Mutating a nanobody against Clostridium flagellin

Our target is flagellin from Clostridium, or possibly one domain of it: MSKRDIRYKINQYTSAVGRINSAVSDIDSSNNYNLYKARDGVGNSIGGKAGLNIYNNISNLISSSNSLRSGLGSSSRNINNEIWSLEYEYDNEAE

Our binder is a nanobody, which starts out as: QVQLVESGGGSVQAGGSLRLSCAASGSTSSIFTMGWYRQAPGKQRELVAAIRVYGSTNYADFVKGRFTISRDNAKNTVYLQMNSLKPEDTAVYYCKALLAGIDDENIPFVYWGQGTQVTVSS

Predicted starting complex, target first:
Amino acid sequence: MSKRDIRYKINQYTSAVGRINSAVSDIDSSNNYNLYKARDGVGNSIGGKAGLNIYNNISNLISSSNSLRSGLGSSSRNINNEIWSLEYEYDNEAE
Amino acid sequence: QVQLVESGGGSVQAGGSLRLSCAASGSTSSIFTMGWYRQAPGKQRELVAAIRVYGSTNYADFVKGRFTISRDNAKNTVYLQMNSLKPEDTAVYYCKALLAGIDDENIPFVYWGQGTQVTVSS
Repeated sequence: MSKRDIRYKINQYTSAVGRINSAVSDIDSSNNYNLYKARDGVGNSIGGKAGLNIYNNISNLISSSNSLRSGLGSSSRNINNEIWSLEYEYDNEAE
Repeated sequence: QVQLVESGGGSVQAGGSLRLSCAASGSTSSIFTMGWYRQAPGKQRELVAAIRVYGSTNYADFVKGRFTISRDNAKNTVYLQMNSLKPEDTAVYYCKALLAGIDDENIPFVYWGQGTQVTVSS
């Protein structure tokens, strides 16, 4: 693979990492915060079986959101490792 | 264009420590990776350590936890803390910056500093 081809691949992979990292940030700063606030609000306001069911459904959503965040983080790390390999290849490739 | 200025090199006895700094200036917003390479006389230049803009790091096997790379994004500066130095670490240390996300082929992909000498006496 030429230096030009490696440069192109690195640019594509860095764009993907940037988009994944932005998605993780959105999950942390917006979605998870709002889910916790909604769950706590139900816990303070609605009693009985209906309140418990809504509380538990929101807790399940939080668990699913955290799993998605974890999967995105793993994908970002895998792509980042590929970029390290491509940078090494770029340094050792002829023009 | 990007300019890289290394500092912190010098002479130290084996077992000692040095801290290298590399300050980037110019059009630095596209810098994706900064790192340190070294070249001893008669040898090829080799990676020592590198760090992503978002903090991910890569170390050469010979570092073995003796060196730590860090980055201050606000200052566009990377540091290499070198501990437990050995005579084998004697080399010129070069800072490297790699730019990403630029489609213009006339803009260099990689920039190098001028180098700073590190000498470790036995």

The site is helical and draws on two stretches of the target, from Arg4 to Asn21 and from Asn80 to Asp91. Residues are numbered sequentially along each chain, not by an antibody scheme. Every structure and every change in binding here comes from computation rather than measurement. Each variant is built on the best design so far and compared with it.

We begin with alanine 100 to leucine and phenylalanine 109 to aspartate, both in the binder's CDR3. Ala100 rests on the target's Thr14, and Phe109 on its Arg7, Ile10 and Tyr90. Given these mutations, the binder is predicted to bind far worse. No reliable pose emerges, so we have no new contacts to read. A charge may be costly where a ring covered nonpolar surface, or leucine may be too large, but we cannot separate the two.

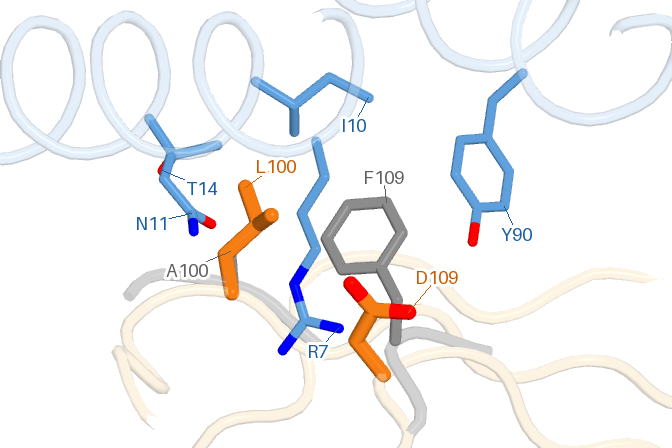
Phenylalanine 109 to aspartate and alanine 100 to leucine are laid onto the earlier pose, with old side chains gray, new ones orange, and target residues including Arg7, Thr14 and Tyr90 blue. In every panel, a dashed line is a polar contact in that particular model; some don't hold up in repeat predictions, and the text doesn't count them.

Next is asparagine 58 to phenylalanine, in CDR2, where the asparagine lies against the target's Trp84. With this mutation, the complex is expected to be less stable. The new ring still meets Trp84, so the contacts don't explain the loss.

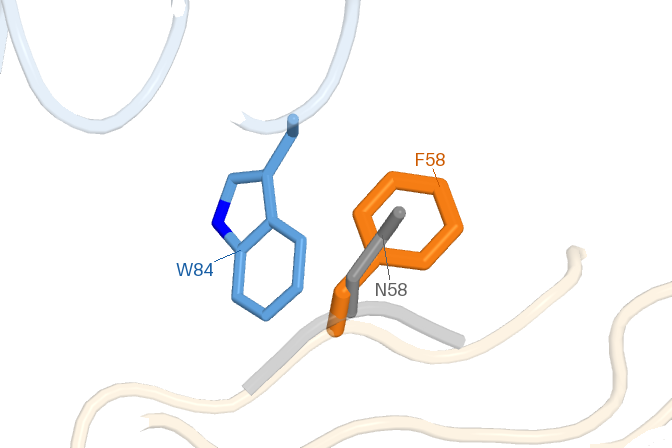
Asparagine 58 to phenylalanine is shown beside the target's Trp84.

Now take phenylalanine 109 to leucine, which replaces the ring lying on the target's Arg7, Ile10 and Tyr90. The computed verdict is that binding holds about steady. Leucine reaches Arg7 and Tyr90 but not Ile10, and the binder's framework Tyr37 loses its hydrogen bond to the target's Asp91. A smaller hydrophobic side chain seems to suffice, though we stay with the starting design.

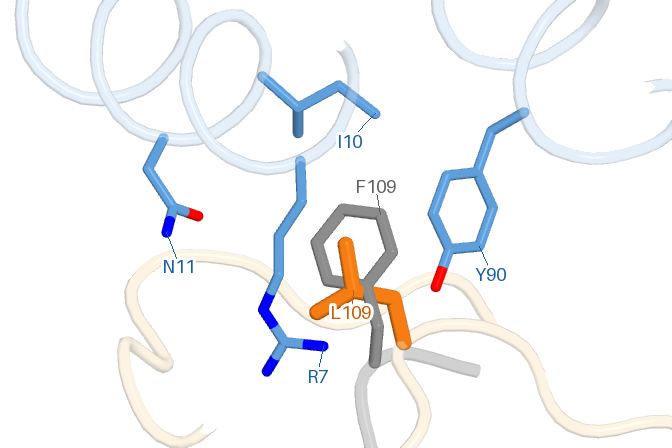
Phenylalanine 109 to leucine is shown with the target's Arg7, Ile10, Asn11 and Tyr90.

Still in CDR3, we pair leucine 98 to phenylalanine with phenylalanine 109 to valine. Leu98 touches the target's Glu87, while Phe109 covers its Arg7, Ile10 and Tyr90. Against the best design so far, the pair raises predicted affinity, and both mutations are carried forward. Phe98 keeps Glu87 and adds Ile10 and Tyr90, while Val109 holds Arg7 and Tyr90. The binder's Tyr37 again loses its hydrogen bond. The new ring plausibly takes over nonpolar surface from the old one, though neither mutation can be credited alone.

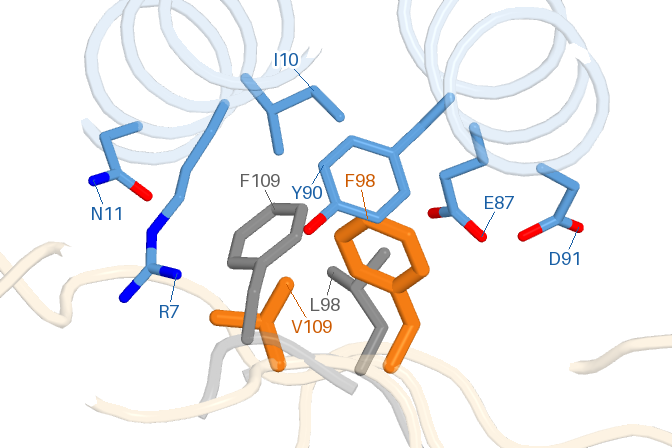
Leucine 98 to phenylalanine and phenylalanine 109 to valine appear with the target's Arg7, Ile10, Glu87 and Tyr90.

The next variant combines tyrosine 54 to leucine with aspartate 103 to glutamine. Tyr54, in CDR2, lies on the target's Val17 and Asn80 and hydrogen bonds to the latter, while Asp103, in CDR3, only grazes the target's Asn11. So altered, the binder is predicted to bind much as before, and neither change is kept. Leu54 merely brushes the target's Asn21, and Gln103 stays at the fringe of Asn11. The tyrosine's contacts may be worth less than they look.

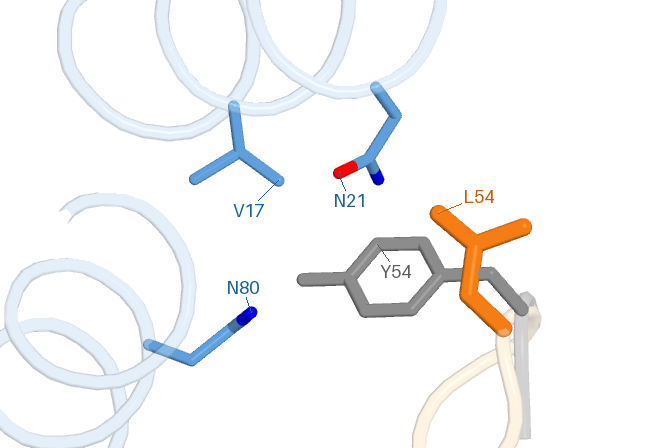
Tyrosine 54 to leucine is shown with the target's Val17, Asn21 and Asn80.

Consider alanine 100 to glutamine with isoleucine 107 to tryptophan. Ala100 sits on the target's Thr14, and Ile107, also in CDR3, hydrogen bonds through its backbone to the target's Arg7. With both changes, the modelled complex is far less stable. Those contacts survive, and the binder gains hydrogen bonds from Tyr37 to the target's Asp91 and from its Glu105 backbone to Arg7. However, its Ile102 backbone lets go of the target's Asn11. Added bulk at either position may shift the loop.

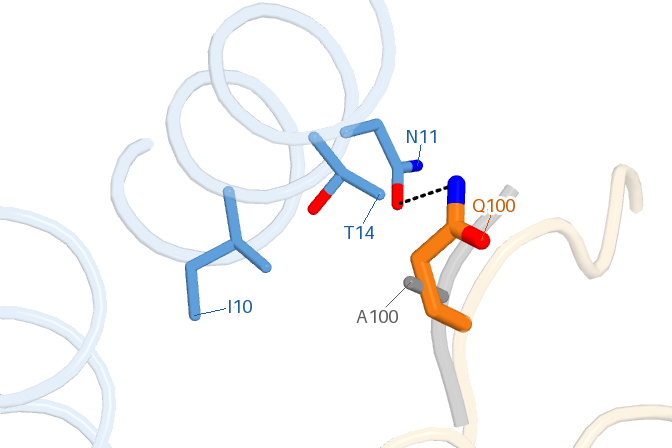
Alanine 100 to glutamine is shown with the target's Ile10, Asn11 and Thr14.

Then comes threonine 33 to asparagine with glycine 101 to aspartate. Thr33, in CDR1, nestles against the target's Trp84 and Glu87 and hydrogen bonds to that glutamate. In CDR3, the Gly101 backbone bonds to the target's Asn11. The predicted verdict is much weaker binding. There is no trustworthy pose, and the cause could be losing either threonine's fit or glycine's backbone freedom.

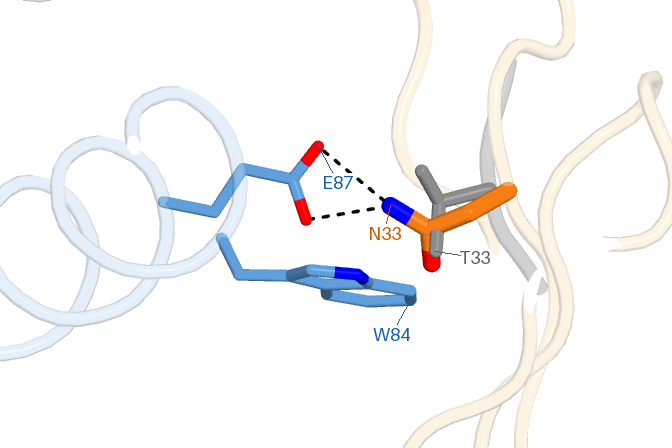
Threonine 33 to asparagine is shown with the target's Trp84 and Glu87.

What about threonine 33 to phenylalanine on its own, at that same spot against the target's Trp84 and Glu87? Relative to the best design so far, it sharply lowers predicted affinity. The binder cannot be placed with confidence. A ring probably lacks room here, and it cannot supply threonine's hydrogen bond.

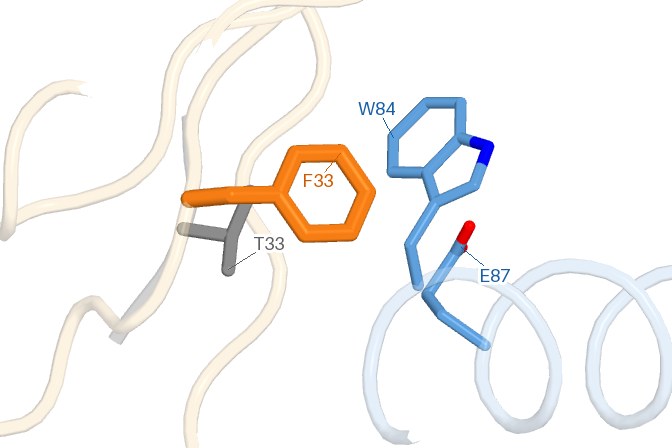
Threonine 33 to phenylalanine appears beside the target's Trp84 and Glu87.

We return to the residue resting on the target's Thr14, with alanine 100 to tyrosine. Given this mutation, the binder is expected to bind worse. Tyrosine still touches Thr14, but the backbone hydrogen bond from the binder's Ile102 to the target's Asn11 disappears, as in the glutamine variant. A small residue here seems to let the loop lie close.

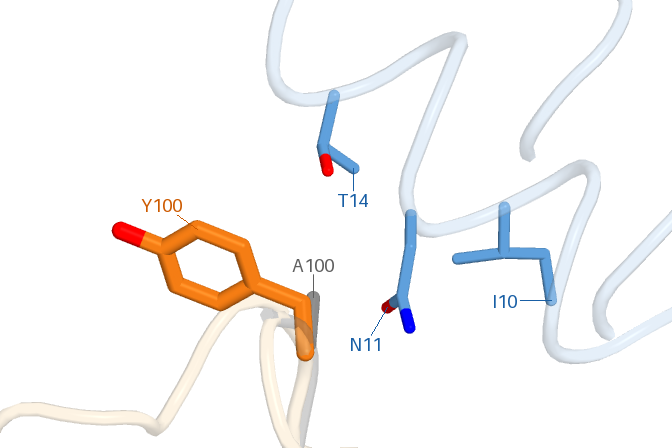
Alanine 100 to tyrosine is shown with the target's Ile10, Asn11 and Thr14.

In CDR2, threonine 57 to valine changes a residue that just skims the target's Trp84. With valine in place, the complex is predicted to be about as stable as before, and threonine stays. The contact remains marginal, which probably explains why trading a hydroxyl for a methyl matters little.

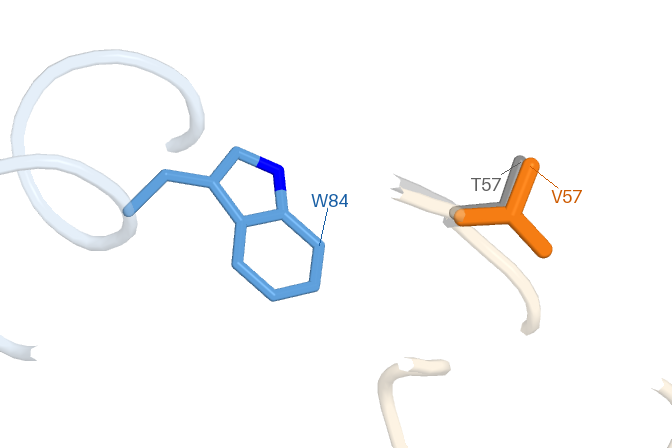
Threonine 57 to valine is shown beside the target's Trp84.

Now threonine 33 to tyrosine replaces the side chain that touches the target's Trp84 and bonds to its Glu87. The computed verdict is greatly worsened binding. No dependable pose is found. Tyrosine has a hydroxyl too, but presumably holds it too far out, on too large a ring.

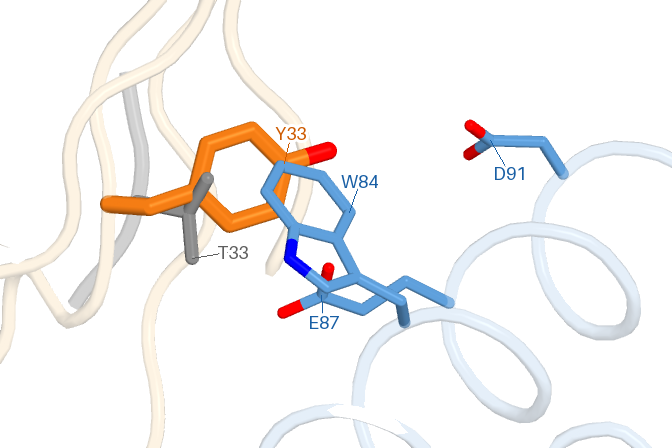
Threonine 33 to tyrosine is shown with the target's Trp84, Glu87 and Asp91.

Another variant joins threonine 33 to valine with glycine 101 to arginine. The threonine meets the target's Trp84 and Glu87, and the glycine backbone its Asn11. Compared with the best design so far, predicted affinity falls steeply. The binder has no convincing placement. Valine has threonine's shape without its hydroxyl, which hints that the hydrogen bond matters, but the arginine could equally be responsible.

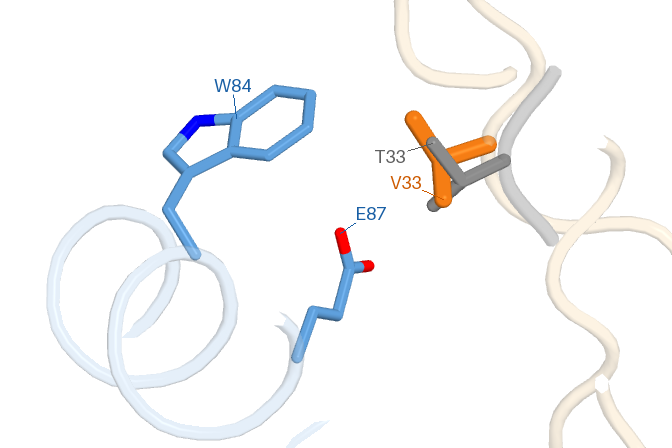
Threonine 33 to valine appears with the target's Trp84 and Glu87.

Next door in CDR1, phenylalanine 32 to tyrosine alters a ring lying on the target's Thr14 and Ile83. With it, the binder is expected to bind about the same, and the mutation is not kept. Tyrosine makes the same contacts, although the binder's Tyr54 no longer nestles against the target's Asn80. The extra hydroxyl appears to be tolerated without adding anything.

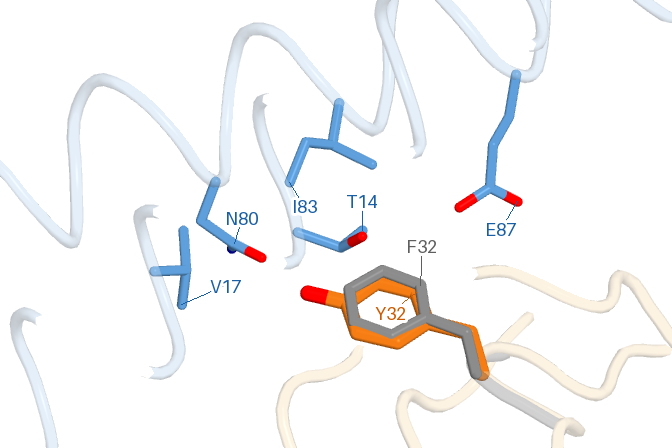
Phenylalanine 32 to tyrosine is shown with target residues including Thr14, Val17 and Ile83.

We move to arginine 52 to lysine, in CDR2. The arginine lies across the target's Ile83 and Trp84, hydrogen bonds to its Asn80 backbone and forms a salt bridge with its Glu87. After the swap, the modelled complex is about equally stable, so arginine remains. Lysine keeps the salt bridge and touches Asn80, Ile83 and Trp84 without the backbone bond, while the binder's Ser56 gains a hydrogen bond to Trp84. Arginine's particular head group seems dispensable.

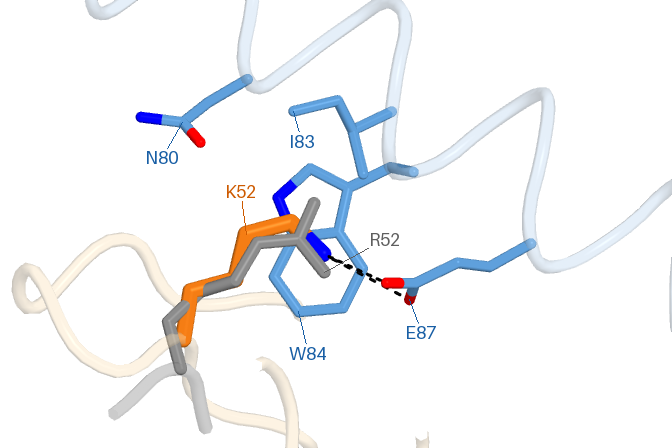
Arginine 52 to lysine is shown with the target's Asn80, Ile83, Trp84 and Glu87.

Now we combine phenylalanine 32 to leucine with phenylalanine 98 to tryptophan. The first ring covers the target's Thr14 and Ile83, and the second its Ile10, Glu87 and Tyr90. The predicted verdict is weaker binding. Trp98 keeps the same partners, but Leu32 only brushes the target's Ile10, Asn11 and Thr14. The binder's Tyr54 trades the target's Asn80 for Thr14 and Gly18, while the binder's Ser56 settles on Asn80 and its Ala100 leaves Thr14. Losing the ring at 32 may loosen the packing, though the bulkier tryptophan could also contribute.

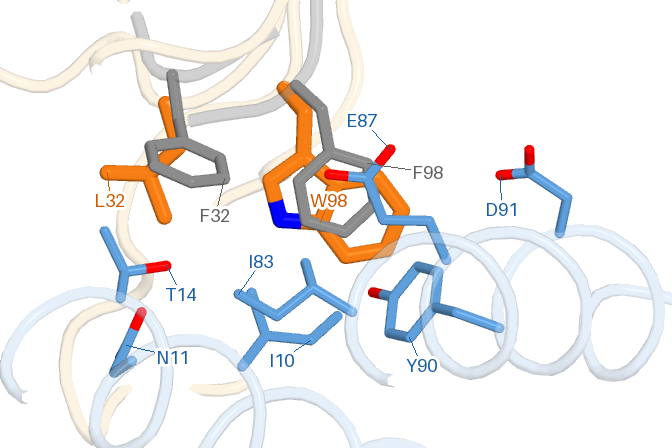
Phenylalanine 32 to leucine and phenylalanine 98 to tryptophan appear with the target's Ile10, Thr14, Ile83, Glu87 and Tyr90.

At the two ends of CDR3 come lysine 96 to glutamate and valine 110 to isoleucine. Lys96 forms a salt bridge with the target's Asp91, and Val110 leans on the target's Tyr90. Against the best design so far, the pair lowers computed affinity. Ile110 touches both Tyr90 and Asp91, while Glu96 puts a negative charge beside that aspartate. Repulsion is the likely cause, although it is not tested alone.

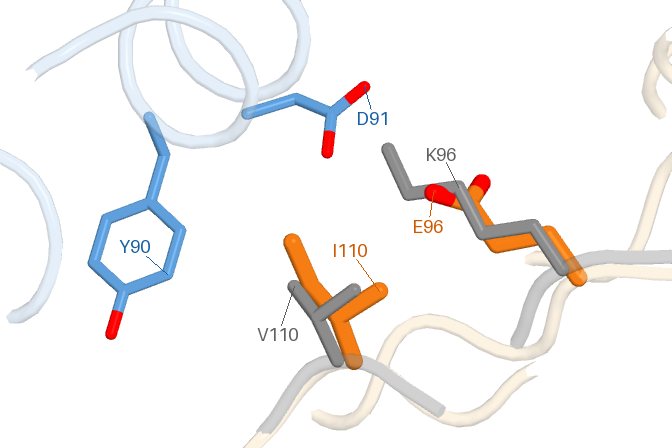
Lysine 96 to glutamate and valine 110 to isoleucine are shown with the target's Tyr90 and Asp91.

Aspartate 103 to leucine changes a CDR3 residue in glancing contact with the target's Asn11. Given leucine, the binder is predicted to bind much the same, and aspartate is retained. Leucine hardly reaches Asn11 either, so, as the glutamine variant suggests, this side chain probably contributes little.

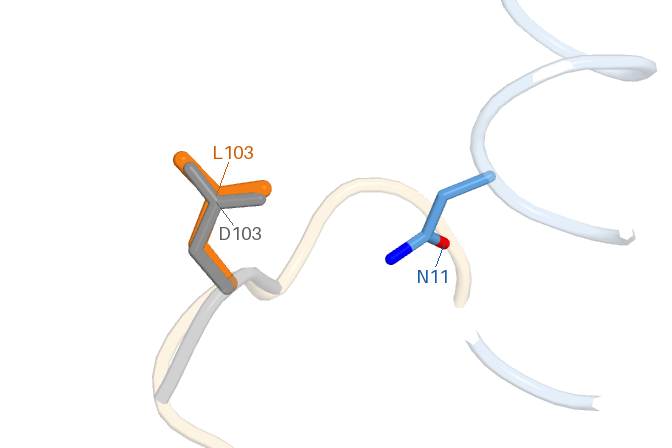
Aspartate 103 to leucine is shown beside the target's Asn11.

Now take arginine 52 to methionine. Recall that the arginine covers the target's Ile83 and Trp84, bonds to its Asn80 backbone and pairs with its Glu87. With methionine, the complex is predicted to be more stable, and the mutation is carried forward. Met52 gives up the polar bonds and lies against Asn80, Ile83 and Trp84. The binder's Phe32 now reaches the target's Val17, and the binder's Tyr54 leaves Asn80 for the target's Gly18 and Asn21. Arginine, lysine and methionine all offer a long, flexible chain, but methionine may suit this largely nonpolar patch best because it buries no charge.

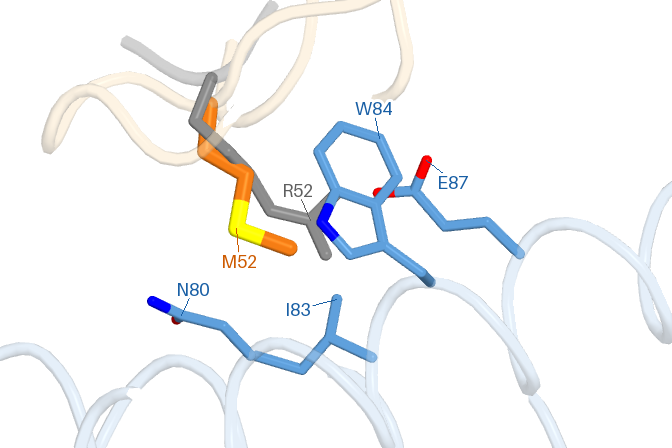
Arginine 52 to methionine is shown with the target's Asn80, Ile83, Trp84 and Glu87.

That gives us the best design overall, carrying arginine 52 to methionine, leucine 98 to phenylalanine and phenylalanine 109 to valine. It is predicted to bind far better than the start, with moderate confidence in the modelled interface.

Its sequence is: QVQLVESGGGSVQAGGSLRLSCAASGSTSSIFTMGWYRQAPGKQRELVAAIMVYGSTNYADFVKGRFTISRDNAKNTVYLQMNSLKPEDTAVYYCKAFLAGIDDENIPVVYWGQGTQVTVSS

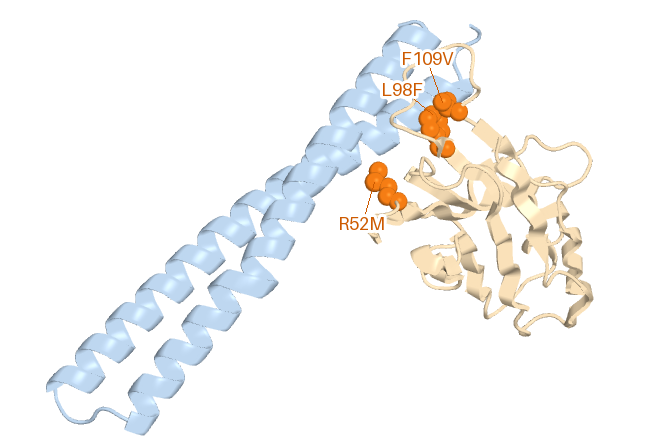
The whole final complex has the target in pale blue and the binder in pale orange, with side chains that differ from the start as orange spheres.

So what does this target want from a binder? The predictions favor hydrophobic cover on two patches. Methionine at binder position 52 suits the target's Ile83 and Trp84, with an aromatic ring at 32 alongside. Phenylalanine at 98, together with valine at 109, suits the surface around the target's Ile10 and Tyr90. The predictions also favor keeping threonine at 33 against the target's Glu87, a small alanine at 100 and, on the evidence of paired mutations only, glycine at 101 and lysine at 96. The small residues probably help the CDR3 backbone bond to the target's Asn11.

They argue against large rings at binder positions 33, 58 and 100 and, less certainly, against negative charge at 96 or 109. Positions 57 and 103, at the rim of the interface, appear indifferent to the changes tried.